Client: What chemical problem does this site on the N-acetyltransferase domain-containing protein pose?

Consultant: It mixes acidic side chains and exposed backbone with greasy and aromatic patches. A binder has to cover the nonpolar surface without leaving the neighbouring polar groups short of partners.

Client: The target sequence is: MKIIETERLYLRELLIDDKKELMKVLSNPESMEFYPNPFSEEKVEKWIQWNIENYKKYKHGLWAVILKEGEVFIGDCGITIQNIGDETVPEIGFHIIKEYCNRGFATEAALACKEYAFKILHYPEIFSYTAVRNIPSQKVAEKIGMRIYKYFEKYGEKQIVRVASNKVP

The starting minibinder is: MDLLSPEEIDAFLRRHGLPPDNGFFSASFQNNPEGEPPESPEAYRAIALRRLRSFAKFLPRPYAEIERDPGFRRFLALLEGR

Modelled complex:
Amino acid sequence: MKIIETERLYLRELLIDDKKELMKVLSNPESMEFYPNPFSEEKVEKWIQWNIENYKKYKHGLWAVILKEGEVFIGDCGITIQNIGDETVPEIGFHIIKEYCNRGFATEAALACKEYAFKILHYPEIFSYTAVRNIPSQKVAEKIGMRIYKYFEKYGEKQIVRVASNKVP
Amino acid sequence: MDLLSPEEIDAFLRRHGLPPDNGFFSASFQNNPEGEPPESPEAYRAIALRRLRSFAKFLPRPYAEIERDPGFRRFLALLEGR
């Protein structure tokens, strides 16, 4: 079932059977540069299960990102509950398979997730964070209209947090 | 001064006869131990309370109702060592 549909993409819930496709990004050292380590197969399984629980608890989580043309799995994107220092907030996150980077797909998916957070979930705010050195991820947050909010420490390095406010809560 | 995992939160709730986790407690305590750990048990509890307060504005219930919930208050008291 499609949760979100855009011009080129649709987002659906992750399935256990998505493990091998999701490993193409989460187990790839280049794609996971800003994490302590790329994910093992077991950790990808736990990541999928964690999101299946998120759908039950919160009615959202990270979803599979599917390119409509060819029905190609290209990564995950969605809304999860995160701790940013001493705040717990809904956060847009994404991981796009390297071959599909720099084609506007992350921005397209993340913008749709922001609209979902405001129009379907009725959240008053939505956040995004990344390592300060992760320039590509910062550009996505800027392109979807988020403003700098604060900094905090994670993984032994400084993270930058951005926020967007819902004008019609 | 480690953050609790979802499994540790569930065990804590069961051990103390508290209501099952509805995602509310586990979000505030479950995330991986990242960044600098709190300096003391008091600092840890203060961070957890600020996290719970920040998260409550994304729930259908106002924070004041959550703060007054007997299960929530008992959970906080147990964390504070009371």

Consultant: All structures and outcomes here are computed, and none is measured. The binder's helix 3 makes most of the starting contacts, running from the target's D86 loop past T88 to P124 and E125. Each trial is compared with the parent sequence, meaning the best design so far.

Client: Is the binder substitution L59Q something I'd regret ordering, binding-wise?

Consultant: No, predicted binding improves, and Q59 joins the parent sequence. Neither leucine nor glutamine steadily touches the target from this loop just after helix 3, so the contacts don't explain the gain.

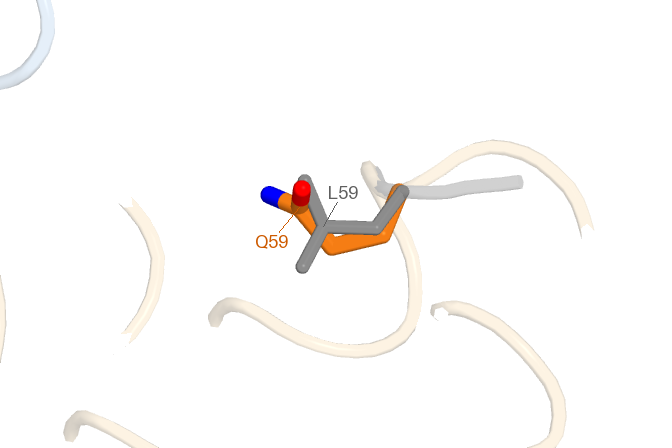
L59Q, with no target residue near enough to draw; close-ups show old side chains in gray, new ones in orange and target residues in blue. In every panel, a dashed line is a polar contact in that particular model; the text goes by what most predictions agree on, which may be fewer bonds.

Client: How does K57F/F58M look for binding?

Consultant: Very poor; modelled binding deteriorates sharply, with no reliable placement of the binder. In the parent sequence, K57 forms a salt bridge with target E125, and F58 rests against target V89, P90, Y123, P124, E125 and F127. Losing the charge and the ring together plausibly undermines this end of helix 3, though I can't divide the blame.

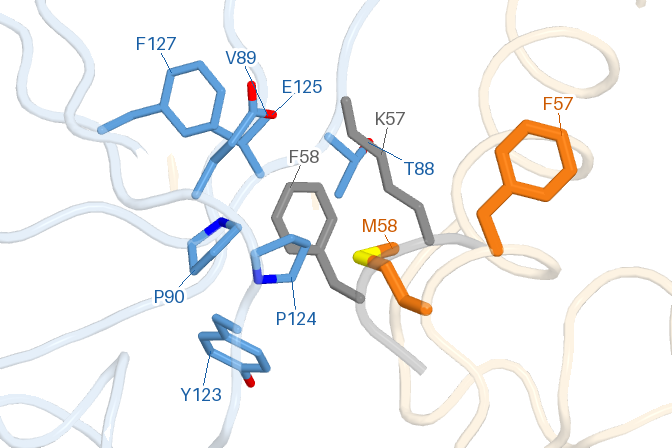
K57F/F58M laid onto the earlier pose, near target P90, Y123, P124 and E125.

Client: Would D21A/E34D/R51F hurt how this binder sticks to the target?

Consultant: Yes, it's predicted to hurt badly, leaving the pose uncertain. Binder loop residues D21 and E34 have little or no target contact. R51, on helix 3, lies against target N83, D86 and E87 and hydrogen-bonds to the backbone of G85 and D86. Phenylalanine offers this acidic loop neither charge nor a side-chain donor, making R51F the likeliest culprit.

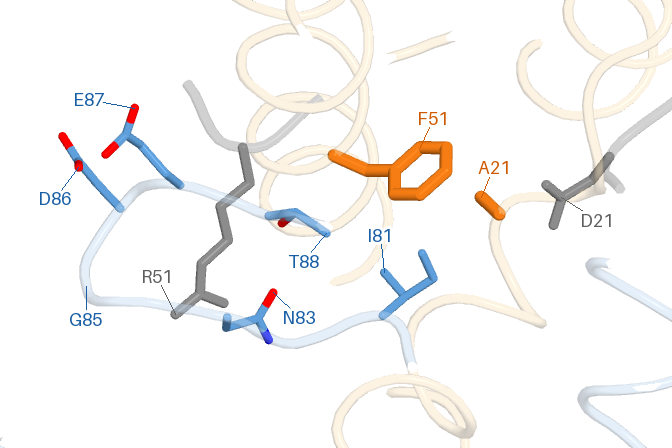
R51F and D21A, with target N83, G85, D86 and E87.

Client: Does the F55L/K57H variant bind more tightly than the parent sequence?

Consultant: No; expected binding is far weaker, and no dependable pose emerges. Binder F55 normally covers target Y58, I81 and T88. Leucine is smaller and lacks the flat ring, while a shorter, mostly neutral histidine is a poor replacement for K57 opposite target E125. Either could matter.

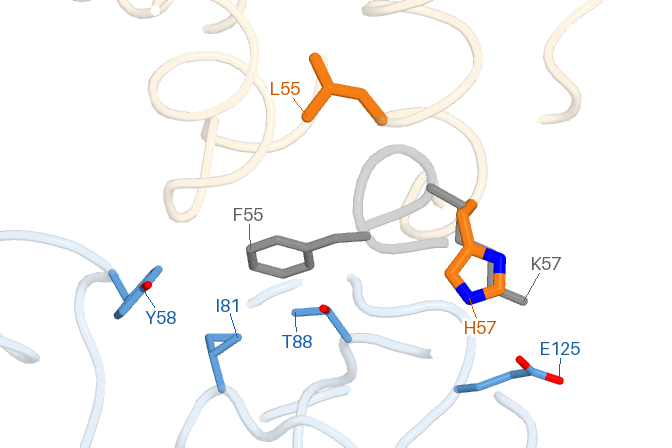
F55L/K57H beside target Y58, I81, T88 and E125.

Client: Would I regret ordering F25Y/F58A?

Consultant: No, computed binding improves, and both substitutions carry forward. Position 25, on helix 2, has no steady target contact either way. A58 only grazes the patch that F58 covered, and the binder loses its K57 salt bridge and I47's packing on target D86. However, binder P60 now meets target H122 and Y123. That may compensate, but the contacts explain little here.

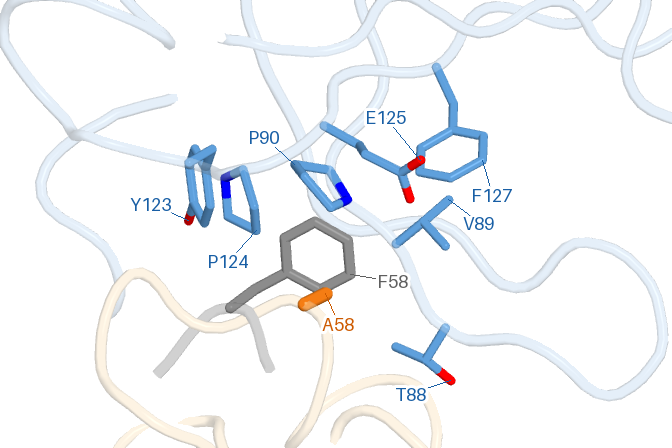
F58A facing target T88, P90, Y123 and P124.

Client: How does E34K/F55Y/A58V look?

Consultant: Predicted binding deteriorates severely, with no trustworthy pose. E34K puts a positive charge where the binder brushes target K154. F55Y adds a hydroxyl to the ring covering target Y58, I81 and T88, and A58V puts a branched residue, less comfortable in helices, by target P90. Each is a possible cause.

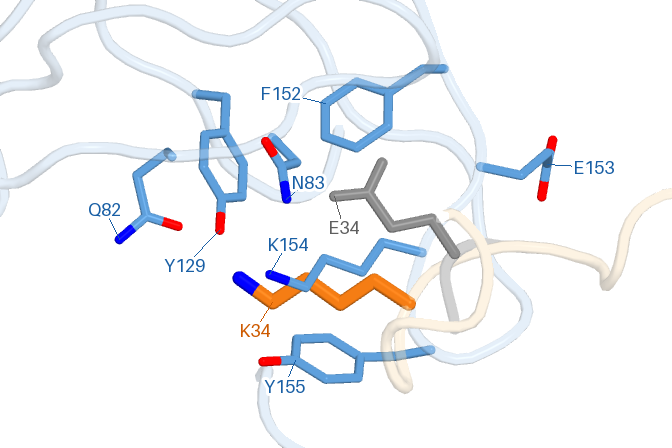
E34K laid onto the earlier pose, near target E153, K154 and Y155.

Client: Would E34N/I47H/R50K hurt binding?

Consultant: Yes, it's predicted to hurt a great deal, and the binder's placement becomes unclear. Beforehand, E34 skims target K154, I47 on helix 3 skims target G85 and D86, and R50 forms a salt bridge with D86. Lysine keeps that positive charge and the other contacts are light, so the size of the loss is unexplained.

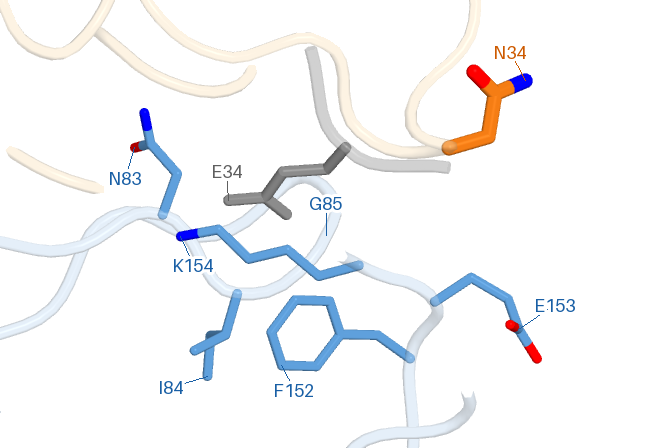
E34N with target F152, E153 and K154.

Client: Does A58Y/R61E/P62V bind more tightly than the parent sequence?

Consultant: Yes, it's modelled to bind more tightly, in a shifted pose, and all three substitutions stay. Where alanine hardly reached, binder Y58 covers target V89, P90, Y123, P124 and F127 and hydrogen-bonds to E125. Tyrosine seems suited to a nonpolar patch with an acidic rim. On helix 4, position 61 still has no steady contact, while V62 newly meets the target's K57 and Y58.

Binder H16 and G17 gain backbone hydrogen bonds to target K57, and I47 returns to target D86. Binder P60 loses its contacts, and G23 its bond to target Y58. The credit belongs to the set.

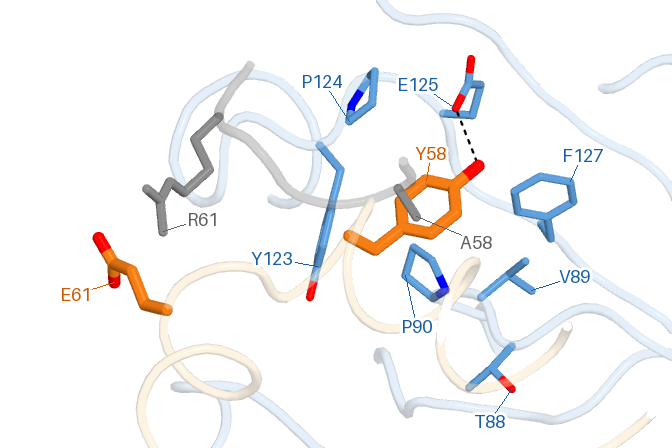
A58Y and R61E, with target V89, P90, Y123, P124, E125 and F127.

Client: Is K57R on the binder something I'd regret?

Consultant: Not really; predicted binding is about unchanged, so lysine stays. The salt bridge to target E125 is present again in the parent sequence, and arginine keeps it, suggesting either positive side chain serves. A few contacts elsewhere drop away, including binder G17 and V62 with target K57.

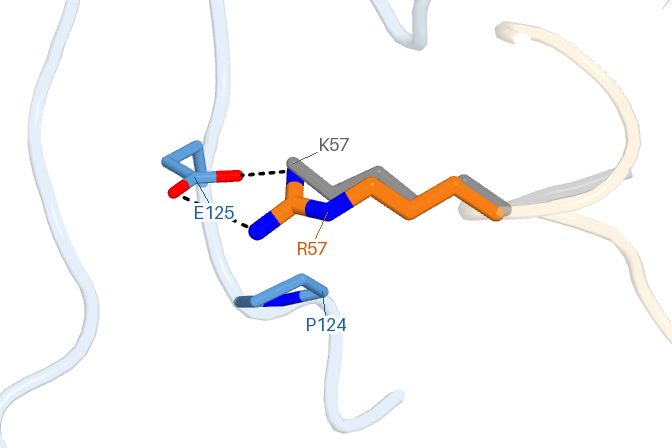
Binder K57R beside target P124 and E125.

Client: How does P19K/G23A look for binding?

Consultant: Unremarkable, with computed binding much the same, and it isn't adopted. In this binder loop, P19 lies against target I81 and T88, and G23 brushes target W50. Neither replacement keeps a steady contact, so those interactions appear dispensable.

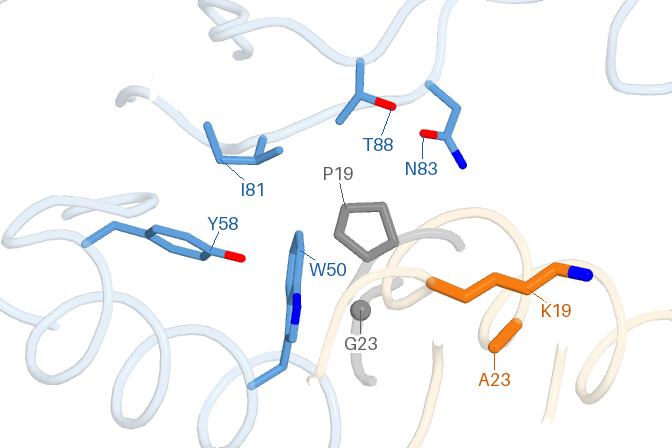
P19K/G23A near target W50, I81 and T88.

Client: Would P19T/A27Y hurt how it sticks?

Consultant: Yes, it's predicted to hurt, so the parent sequence stands. T19 gives up proline's contact with target I81 and T88, and Y27 on helix 2 loses alanine's faint touch on target Y155. Since K19 shed the same contacts harmlessly, the cause may be threonine itself or the bulky tyrosine. The contacts don't settle it.

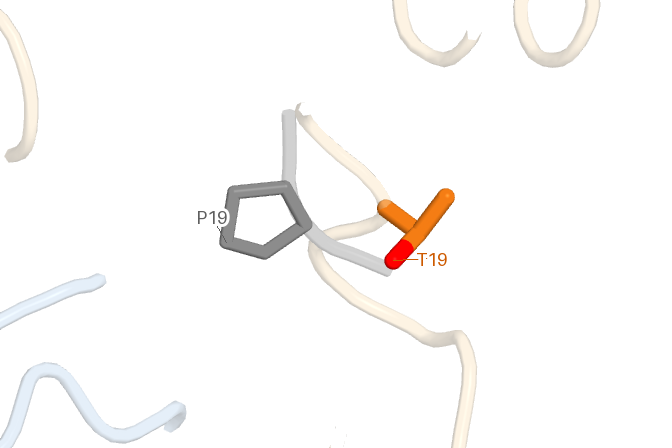
P19T, with the old binder laid onto the new pose and no target residue close enough to draw.

Client: Does F24W bind more tightly?

Consultant: No, expected binding is essentially unchanged, and F24 remains. On helix 2, it sits against target W47 and W50, whereas tryptophan finds no steady contact. The pose moves: binder P20 gains a backbone hydrogen bond to target N83, E34 meets target Y155, and G17 loses its bond to target K57. These changes may cancel out.

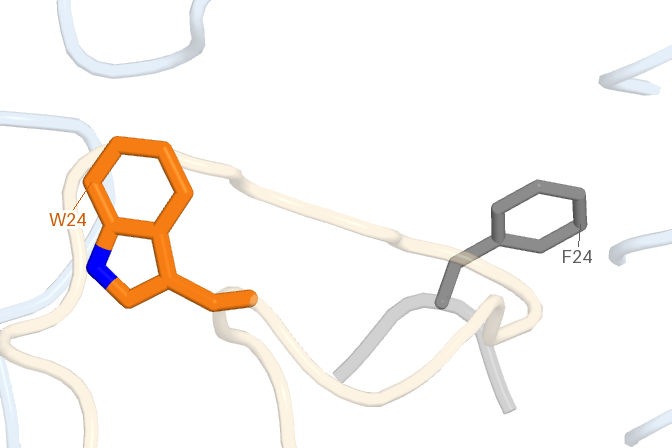
F24W, with the old binder laid onto the new pose and no target residue within drawing range.

Client: Would I regret A27S/R50K?

Consultant: Not really; modelled binding holds level, and neither is kept. S27 drops the light contact with target Y155, and binder Y25 reaches target P36 as the pose shifts. K50 preserves arginine's packing and salt bridge with target D86. Lysine therefore seems acceptable here, which points toward E34N, I47H or the combination in the earlier loss.

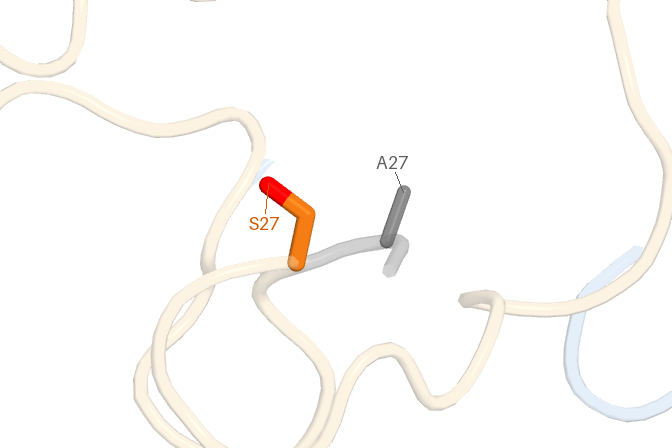
A27S, with the old binder laid onto the new pose and no target residue near enough to show.

Client: How does P20A/I66L look?

Consultant: Promising: predicted binding improves, and both enter the parent sequence. Loop position 20 just grazes target N83 before and after, and position 66 on helix 4 has no steady target contact. The pose shifts, perhaps through altered loop flexibility or internal packing, but no new contact accounts for the gain.

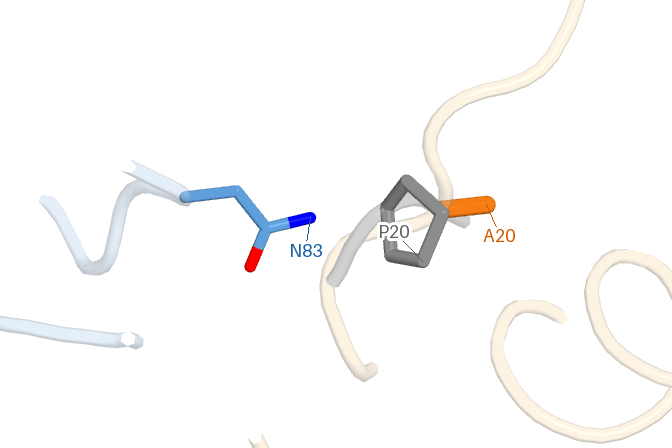
P20A next to target N83.

Client: Would I47L/Y58K hurt binding?

Consultant: Yes, it's predicted to hurt greatly. L47 still rests on target D86. Binder K58 forms salt bridges with target E87 and E125 and a hydrogen bond to Y149, but abandons the nonpolar patch that tyrosine covered. The binder moves, gaining contacts through P19 and Q59 while losing R50's packing on target D86 and R51's backbone bonds to D86 and T88. Alanine was tolerated at 58, so I suspect lysine pulls the helix out of position, beyond simply removing a ring. I47L may contribute too.

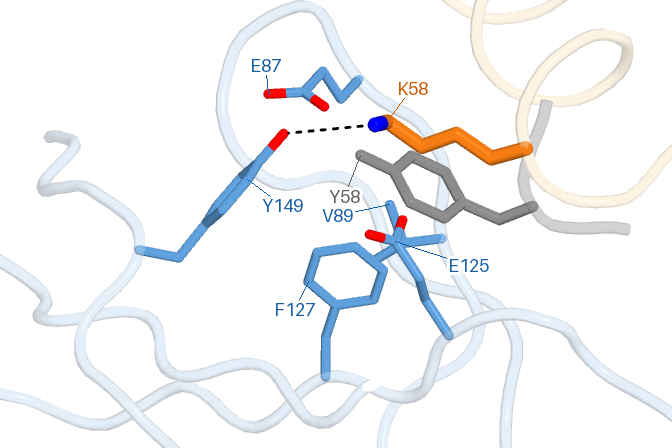
Y58K, with the old binder laid onto the new pose, among target E87, V89, E125, F127 and Y149.

Client: Does S54D bind more tightly than the parent sequence?

Consultant: No; computed binding is far weaker. Binder S54, on helix 3, tucks against target E87 and T88 and hydrogen-bonds to T88's backbone. Aspartate keeps those contacts but brings a negative charge close to E87. Repulsion probably drives the accompanying shift, in which binder R51 leaves target D86 and leans on T88, and P19 loses T88.

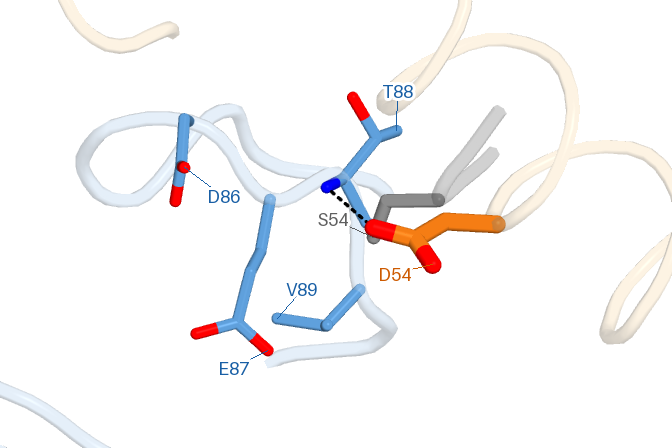
S54D against target D86, E87, T88 and V89.

Client: Which design is best overall?

Consultant: The one carrying P20A/F25Y/F58Y/L59Q/R61E/P62V/I66L. Its predicted binding is far better than the start's, with a confidently modelled interface. Its sequence is: MDLLSPEEIDAFLRRHGLPADNGFYSASFQNNPEGEPPESPEAYRAIALRRLRSFAKYQPEVYAELERDPGFRRFLALLEGR

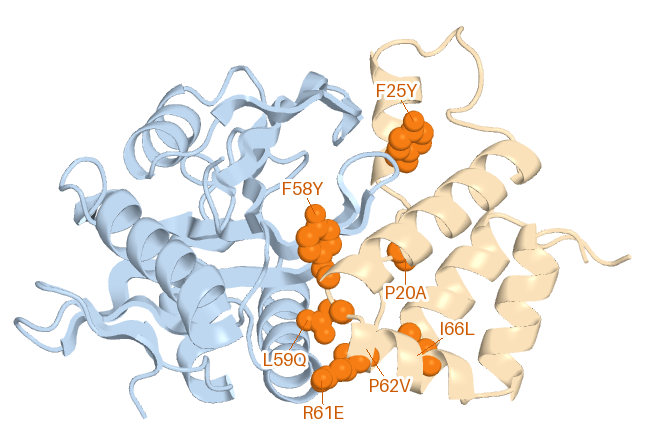
The final complex, with the target pale blue, the binder pale orange and side chains that differ from the start as orange spheres.

Client: So what does this target want from a binder?

Consultant: The predictions favor a helix 3 that answers the target's acids with positive charge: lysine or arginine at binder 50 for D86 and at 57 for E125, plus R51 along the G85 to E87 loop. They favor small, neutral serine at 54, bonded to the target's T88 backbone.

For the nonpolar surface, they favor binder F55 over target Y58, I81 and T88, and tyrosine at binder 58 over target P90, Y123 and P124, although alanine also works there in another context. Binder I47 supports the D86 end, Q59 now hydrogen-bonds to target Y123, and V62 covers target K57 and Y58. Most of these preferences rest on combined substitutions, so they are inferences.

The clearest thing to avoid is an acid at binder 54. The predictions also discourage replacing R51 or F55, and lysine at 58, where added salt bridges accompany much weaker modelled binding.